Point mutations in a minibinder against DndE: what each one did at the interface

The surface in question is a mostly helical face of DndE, a DNA sulfur modification protein, here from Aquificae (the sequence may be one domain of it). It mixes greasy side chains (leucine, isoleucine, phenylalanine) with charged and polar ones (lysine, arginine, aspartate, glutamine), so a binder has to bury oil in some places and satisfy polar groups in others.

Target sequence: MKFNRIILDKKISQKLFILKGRTGLTPNILCRFGLILSLKDPTVPDPKWYKQDGQELMRHVLLGDLDTILICLFKQRAYRDGVNLKDEKLLLELFRAHINRGAELLYNRIKNLSSIKELIDL

The binder is a 67-residue helical minibinder. Nothing here was measured: the structures are predicted, and the binding outcomes were judged from those predictions and the interface scores computed for them.

Starting binder: MDFFDENFDFFDKLKKKLEKFLKSNKGSPEERKQIEKFLKAFEKFKPTSEDENEEKLMKFALKLILI

Backbone model:
Amino acid sequence: MKFNRIILDKKISQKLFILKGRTGLTPNILCRFGLILSLKDPTVPDPKWYKQDGQELMRHVLLGDLDTILICLFKQRAYRDGVNLKDEKLLLELFRAHINRGAELLYNRIKNLSSIKELIDL
Amino acid sequence: MDFFDENFDFFDKLKKKLEKFLKSNKGSPEERKQIEKFLKAFEKFKPTSEDENEEKLMKFALKLILI
């Protein structure tokens, strides 16, 4: 899957800023946690829910050393959802949707750094 | 069809690429320590079929985010 950056919805960027205050973690780290929550959620996020008018995240900042693992987990979820893994346009749209929805799920669940540590122990 | 089973060769290539990086003496001491932790954790996730592999990989990824 090929992309150099994603642009988040402005409302999601604001939630990530609030989460930074709650946890001390930067938006790129928070997005990684959020992505995993979104991939575990049984519902499929709709790309139309989110605009691309907020924070820009370069791929290497967003995914870091976990790039291969996180993309693999995303593709496994997309495959289970019946997505054609050769449809790179749809894959990227769904990936952005999962990132945005994940940050939203994280915002609703996480009040402080201890909440993040509890998530790791699931 | 389990995506992880189809991509076992991919995970093996990633492991070999990280081992080659460690032999090259490149990167900071902190980066090298993170990669060594990843490789040790990766050995615990031997590919098996089904949801067990995905769940283990998700837990592995969660533990690595803060490293």

The starting design had no trustworthy predicted placement on the target, so its contacts can't be listed. Each mutant below was made from the best design so far, which I'll call the parent.

The first mutant was I65L, in the binder's third helix near the C-terminus. What I65 touched was unknown. Our calculations indicated that I65L disfavored complex formation with the target, by a clear margin, and the parent stayed as it was. L65 had no reliable placement either, so the contacts don't explain the drop.

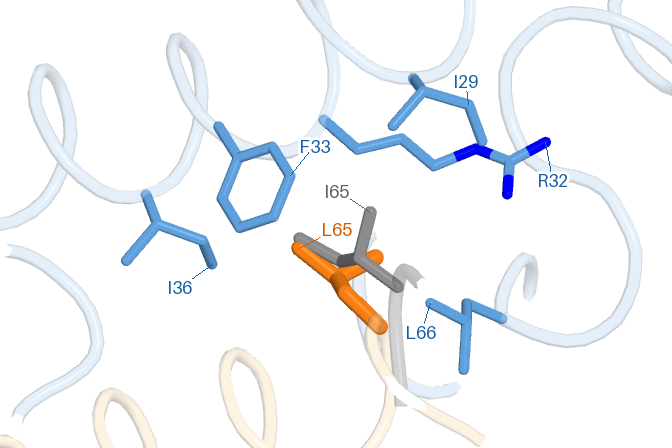
Close-up of I65L, with the old side chain in gray, the new one in orange and target residues I29, R32, F33, I36 and L66 in blue. Here and below, any dashes link polar atoms that lie close in one sampled model; some don't hold up in repeat predictions, and the text doesn't count them.

M1I changed the first residue of the binder, in a loop, again with no known contacts beforehand. The M1I variant was predicted to associate about as readily as the parent, and was not carried forward. I1 made no lasting contact with the target, which fits a swap of one greasy side chain for another at a free end.

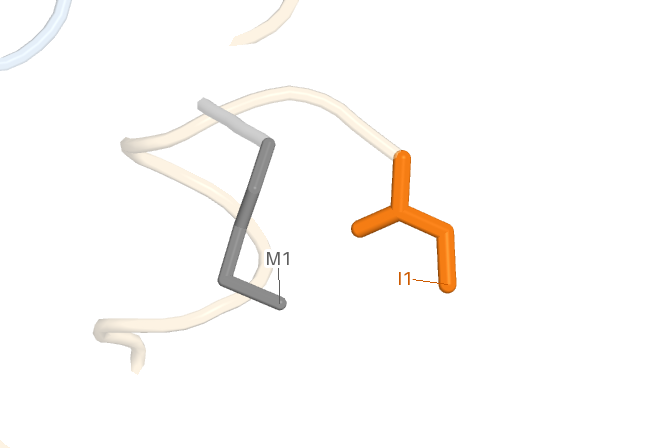
Close-up of M1I, with the old binder laid onto the new pose and no target residue near enough to draw.

N7A sat in the binder's first helix and replaced a polar amide with a small methyl group. N7 had no contacts that could be trusted. Under N7A, predicted affinity for the target went up clearly, and A7 became part of the parent. The model now gave a usable pose, in which A7 only grazed the target's I69. Losing a polar group next to a greasy residue may have helped, but so light a contact explains little.

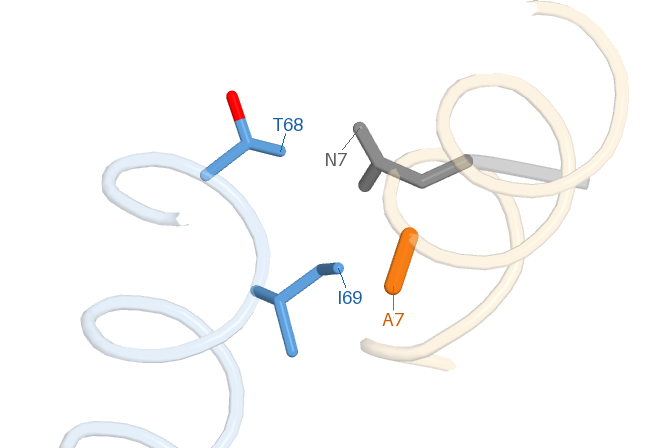
Close-up of N7A, with the old binder laid onto the new pose and target residues T68 and I69 shown.

L57Q was in the third helix, where the binder's L57 packed against the target's I69. The predicted effect of L57Q on binding was strongly negative, so L57 stayed. The model lost its confident placement altogether. Glutamine is a poor substitute for leucine against an isoleucine, which is the likely reason.

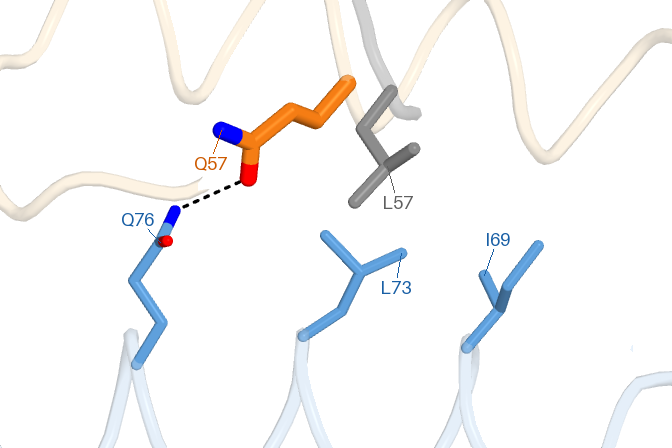
Close-up of L57Q beside target residues I69, L73 and Q76.

I65Q went back to position 65, and now the contacts were visible: the binder's I65 packed against the target's R32, F33 and L66. I65Q was flagged as probably much looser than the parent, and it was dropped. No reliable pose remained for Q65. A polar amide probably pays too much to be buried among these largely greasy neighbors.

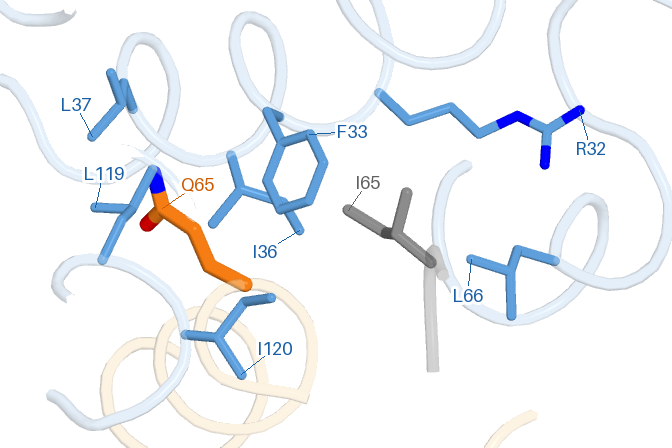
Close-up of I65Q, laid onto the earlier design's pose, with target residues R32, F33, I36, L37, L66, L119 and I120.

E50K reversed a charge at the start of the third helix, where the binder's E50 lightly touched the target's Q76. Our calculations indicated that E50K was neutral toward complex formation with the target, and the parent kept E50. K50 had no steady contact, and the binder's E54 also lost its packing on Q76. With so little contact at position 50 to begin with, there was probably little to lose.

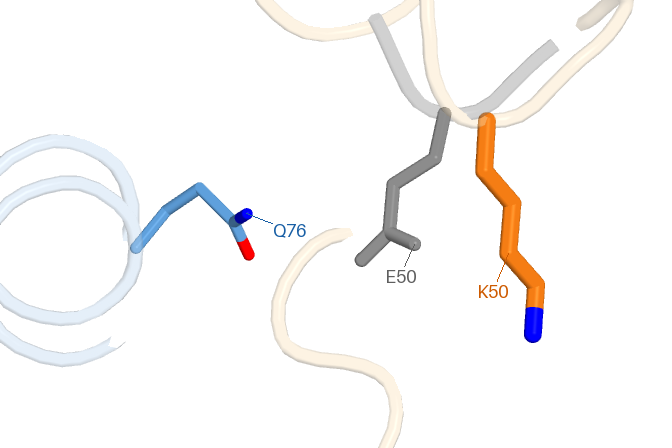
Close-up of E50K with target residue Q76.

F10G removed a whole aromatic ring from the first helix. The binder's F10 had packed on the target's D65 and I69. The F10G variant was predicted to associate clearly more readily than the parent, so G10 was carried forward alongside A7. G10 itself only brushed T68 and I69, but the binder's K17 now formed a salt bridge with the target's D65. The likely gain is that a charged partner suits an aspartate better than a phenylalanine does.

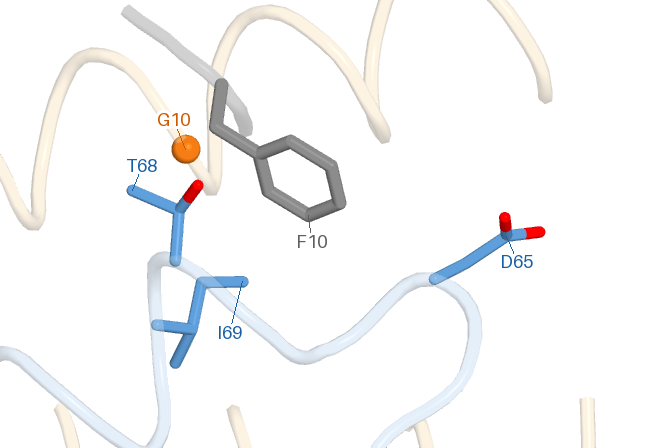
Close-up of F10G with target residues D65, T68 and I69.

L66F enlarged a loop residue next to the binder's C-terminus. L66 packed on the target's L25, F33 and I120. Under L66F, predicted affinity for the target went down sharply, and L66 was kept. F66 had no confident pose. Both side chains are greasy, so size is the likelier problem: the ring may simply be too big for that spot.

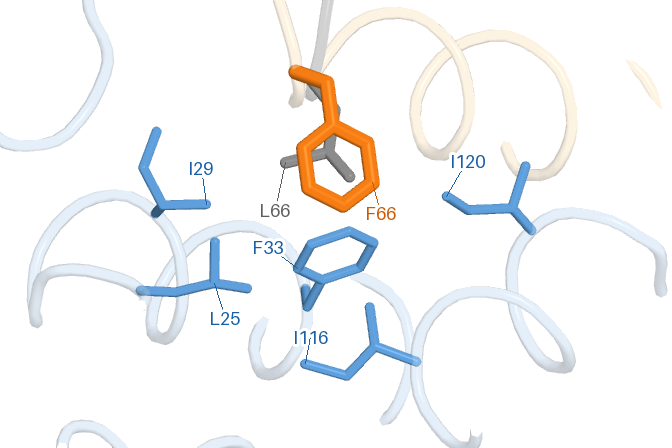
Close-up of L66F with target residues L25, I29, F33, I116 and I120.

F3G stripped the ring from a residue near the start of the first helix. The binder's F3 packed on the target's K75, Q76, Y79 and L85. The predicted effect of F3G on binding was strongly negative, and F3 stayed. G3 only skimmed C72 and K75. Elsewhere A7 gained packing on C72, K17 on D65 and L57 on L73, while E6 lost C72. Those gains apparently did not make up for the missing aromatic surface.

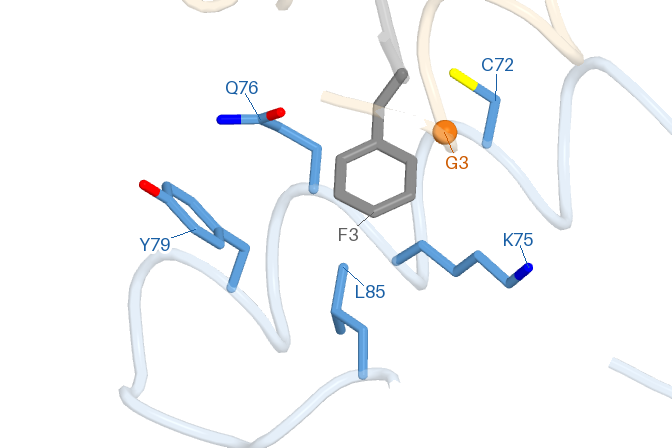
Close-up of F3G with target residues C72, K75, Q76, Y79 and L85.

A61M put a long side chain on the third helix in place of a methyl group. The binder's A61 lightly touched the target's I36, L66, I69 and L73. A61M was flagged as probably far looser than the parent, and it was dropped. The model no longer found a confident placement. The surroundings are greasy, and so is methionine, so lack of room is the plausible cause.

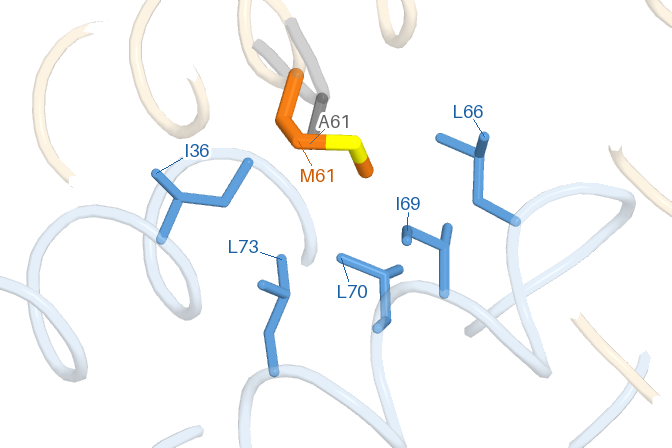
Close-up of A61M with target residues I36, L66, I69, L70 and L73.

A61W tested the same position with the largest side chain of all, against the same light contacts. Our calculations indicated that A61W strongly disfavored complex formation with the target, so A61 remained. W61 did pack on I36, I69 and L73, but the whole pose shifted. The binder's F4 gained C72, A7 gained Y79 and F8 gained Q76, while F3 lost K75, Y79 and L85. Bulk here probably pushed the binder off its better arrangement.

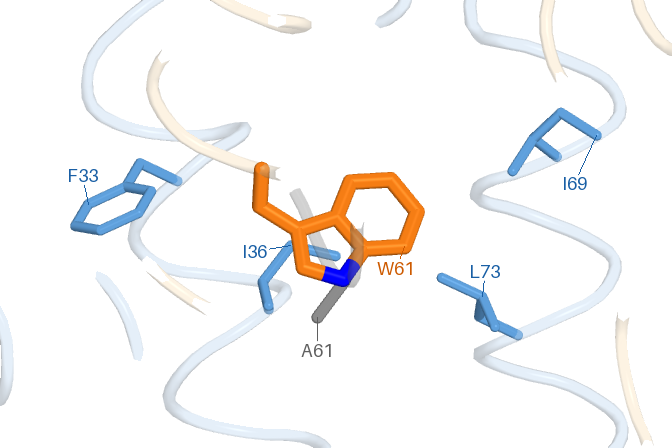
Close-up of A61W, with the old binder laid onto the new pose and target residues F33, I36, I69 and L73.

L62F swapped leucine for phenylalanine one residue further along. The binder's L62 packed on the target's F33, I36 and L119. The L62F variant was predicted to associate less readily than the parent, a plain loss, and L62 was kept. F62 held on to F33 and I36 but traded L119 for L37. The bulkier ring probably fits this patch less well.

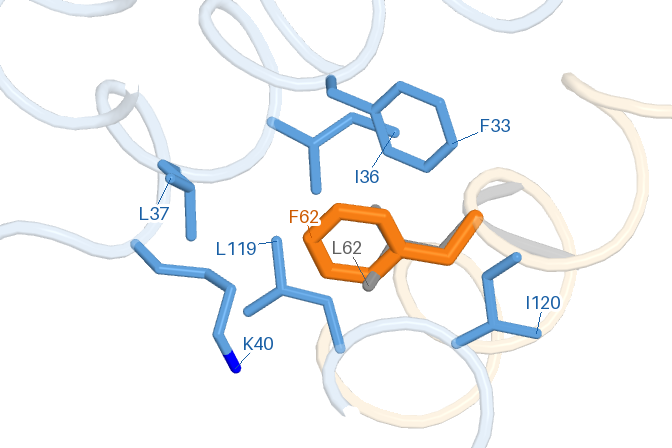
Close-up of L62F with target residues F33, I36, L37, K40, L119 and I120.

I65V shortened the isoleucine at position 65, which still packed on the target's R32, F33 and L66, by one carbon. Under I65V, predicted affinity for the target held steady, and the parent kept I65. V65 still packed on R32 and F33, though no longer on L66, and the binder's F3 lost Y79. Valine is greasy and branched like isoleucine, which may be why it was tolerated.

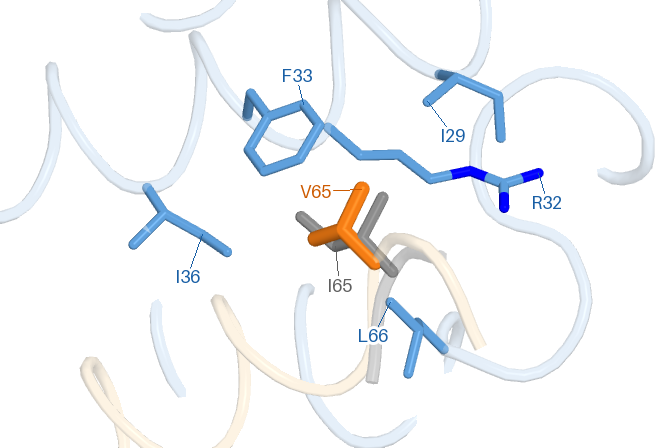
Close-up of I65V with target residues I29, R32, F33, I36 and L66.

L14Q placed an amide on the first helix, where the binder's L14 made only light contact with the target's D65, L66 and I69. The predicted effect of L14Q on binding was strongly positive, and Q14 joined A7 and G10 in the parent. The side chain of Q14 hydrogen-bonded to the backbone of D65 and packed on D65 and L66, while F3 lost its packing on Y79. A polar side chain probably suits this spot because it can pair with the target's backbone.

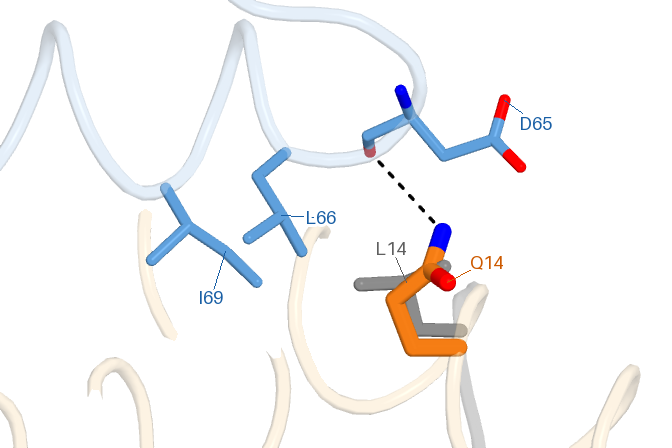
Close-up of L14Q with target residues D65, L66 and I69.

L57Q was then tried again in the new parent, where the binder's L57 lightly touched the target's L73. L57Q was flagged as probably looser than the parent, by a plain margin, and L57 stayed. Q57 did form a hydrogen bond with the target's Q76, but that evidently didn't compensate. Losing a greasy side chain beside L73 is the likely cost.

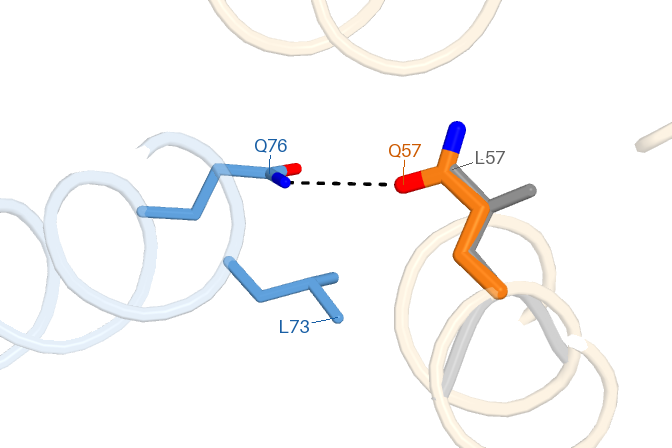
Close-up of L57Q in the later parent, with target residues L73 and Q76.

I65N put a short amide at position 65, where I65 packed on the target's R32 and F33. Our calculations indicated that I65N strongly disfavored complex formation with the target, and I65 was retained. No confident pose survived. As with glutamine, the likely fault is a polar group where a greasy one was buried.

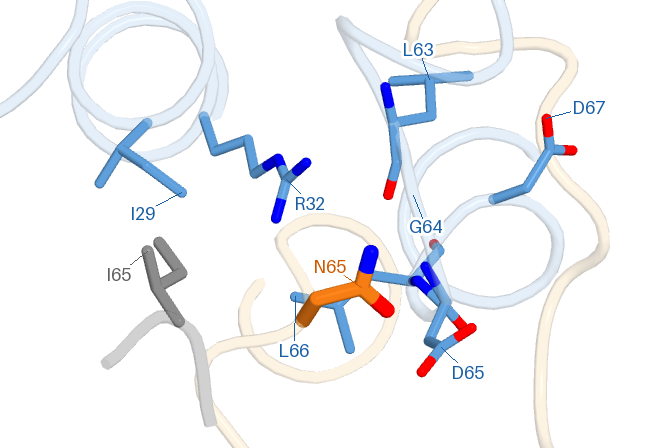
Close-up of I65N, laid onto the earlier design's pose, with target residues R32, I29, L63, G64, D65, L66 and D67.

The best design overall was therefore N7A/F10G/L14Q, predicted to bind far better than the starting design, and with a confident predicted interface. Whether it binds in reality is unknown.

Final binder: MDFFDEAFDGFDKQKKKLEKFLKSNKGSPEERKQIEKFLKAFEKFKPTSEDENEEKLMKFALKLILI

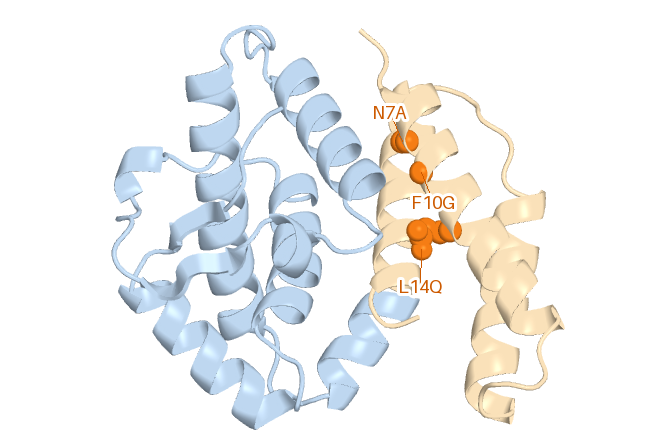
The whole final complex, with the target in pale blue, the binder in pale orange and the side chains that differ from the start as orange spheres.

So what does this target seem to want? The predictions favor a greasy C-terminal stretch on the binder. L62 covers the target's F33 and I36, I65 covers R32 and F33, and L66 covers L25, F33 and I120. Position 65 wants a branched aliphatic: valine was as good as isoleucine, both amides were far worse, and leucine was worse too, though that was seen only in the start, without a reliable pose. Positions 62 and 66 prefer leucine to phenylalanine. Position 61 should stay small, since both larger side chains were predicted to hurt badly, and position 57 should stay greasy, since glutamine lost out in two different parents.

At the other end, the predictions favor keeping an aromatic at F3, which in the final model packs on the target's C72, K75, Q76 and L85. Around the target's D65 they favor polar and charged partners: Q14 bonds to its backbone and K17 forms a salt bridge with it. Glycine at position 10 beat phenylalanine, but only that one swap was tried. Alanine at position 7 also helped, for reasons the contacts leave unclear. In short, avoid amides in the greasy patch, avoid extra bulk at 61, 62 and 66, and don't spend a large aromatic next to D65 where a lysine could reach it.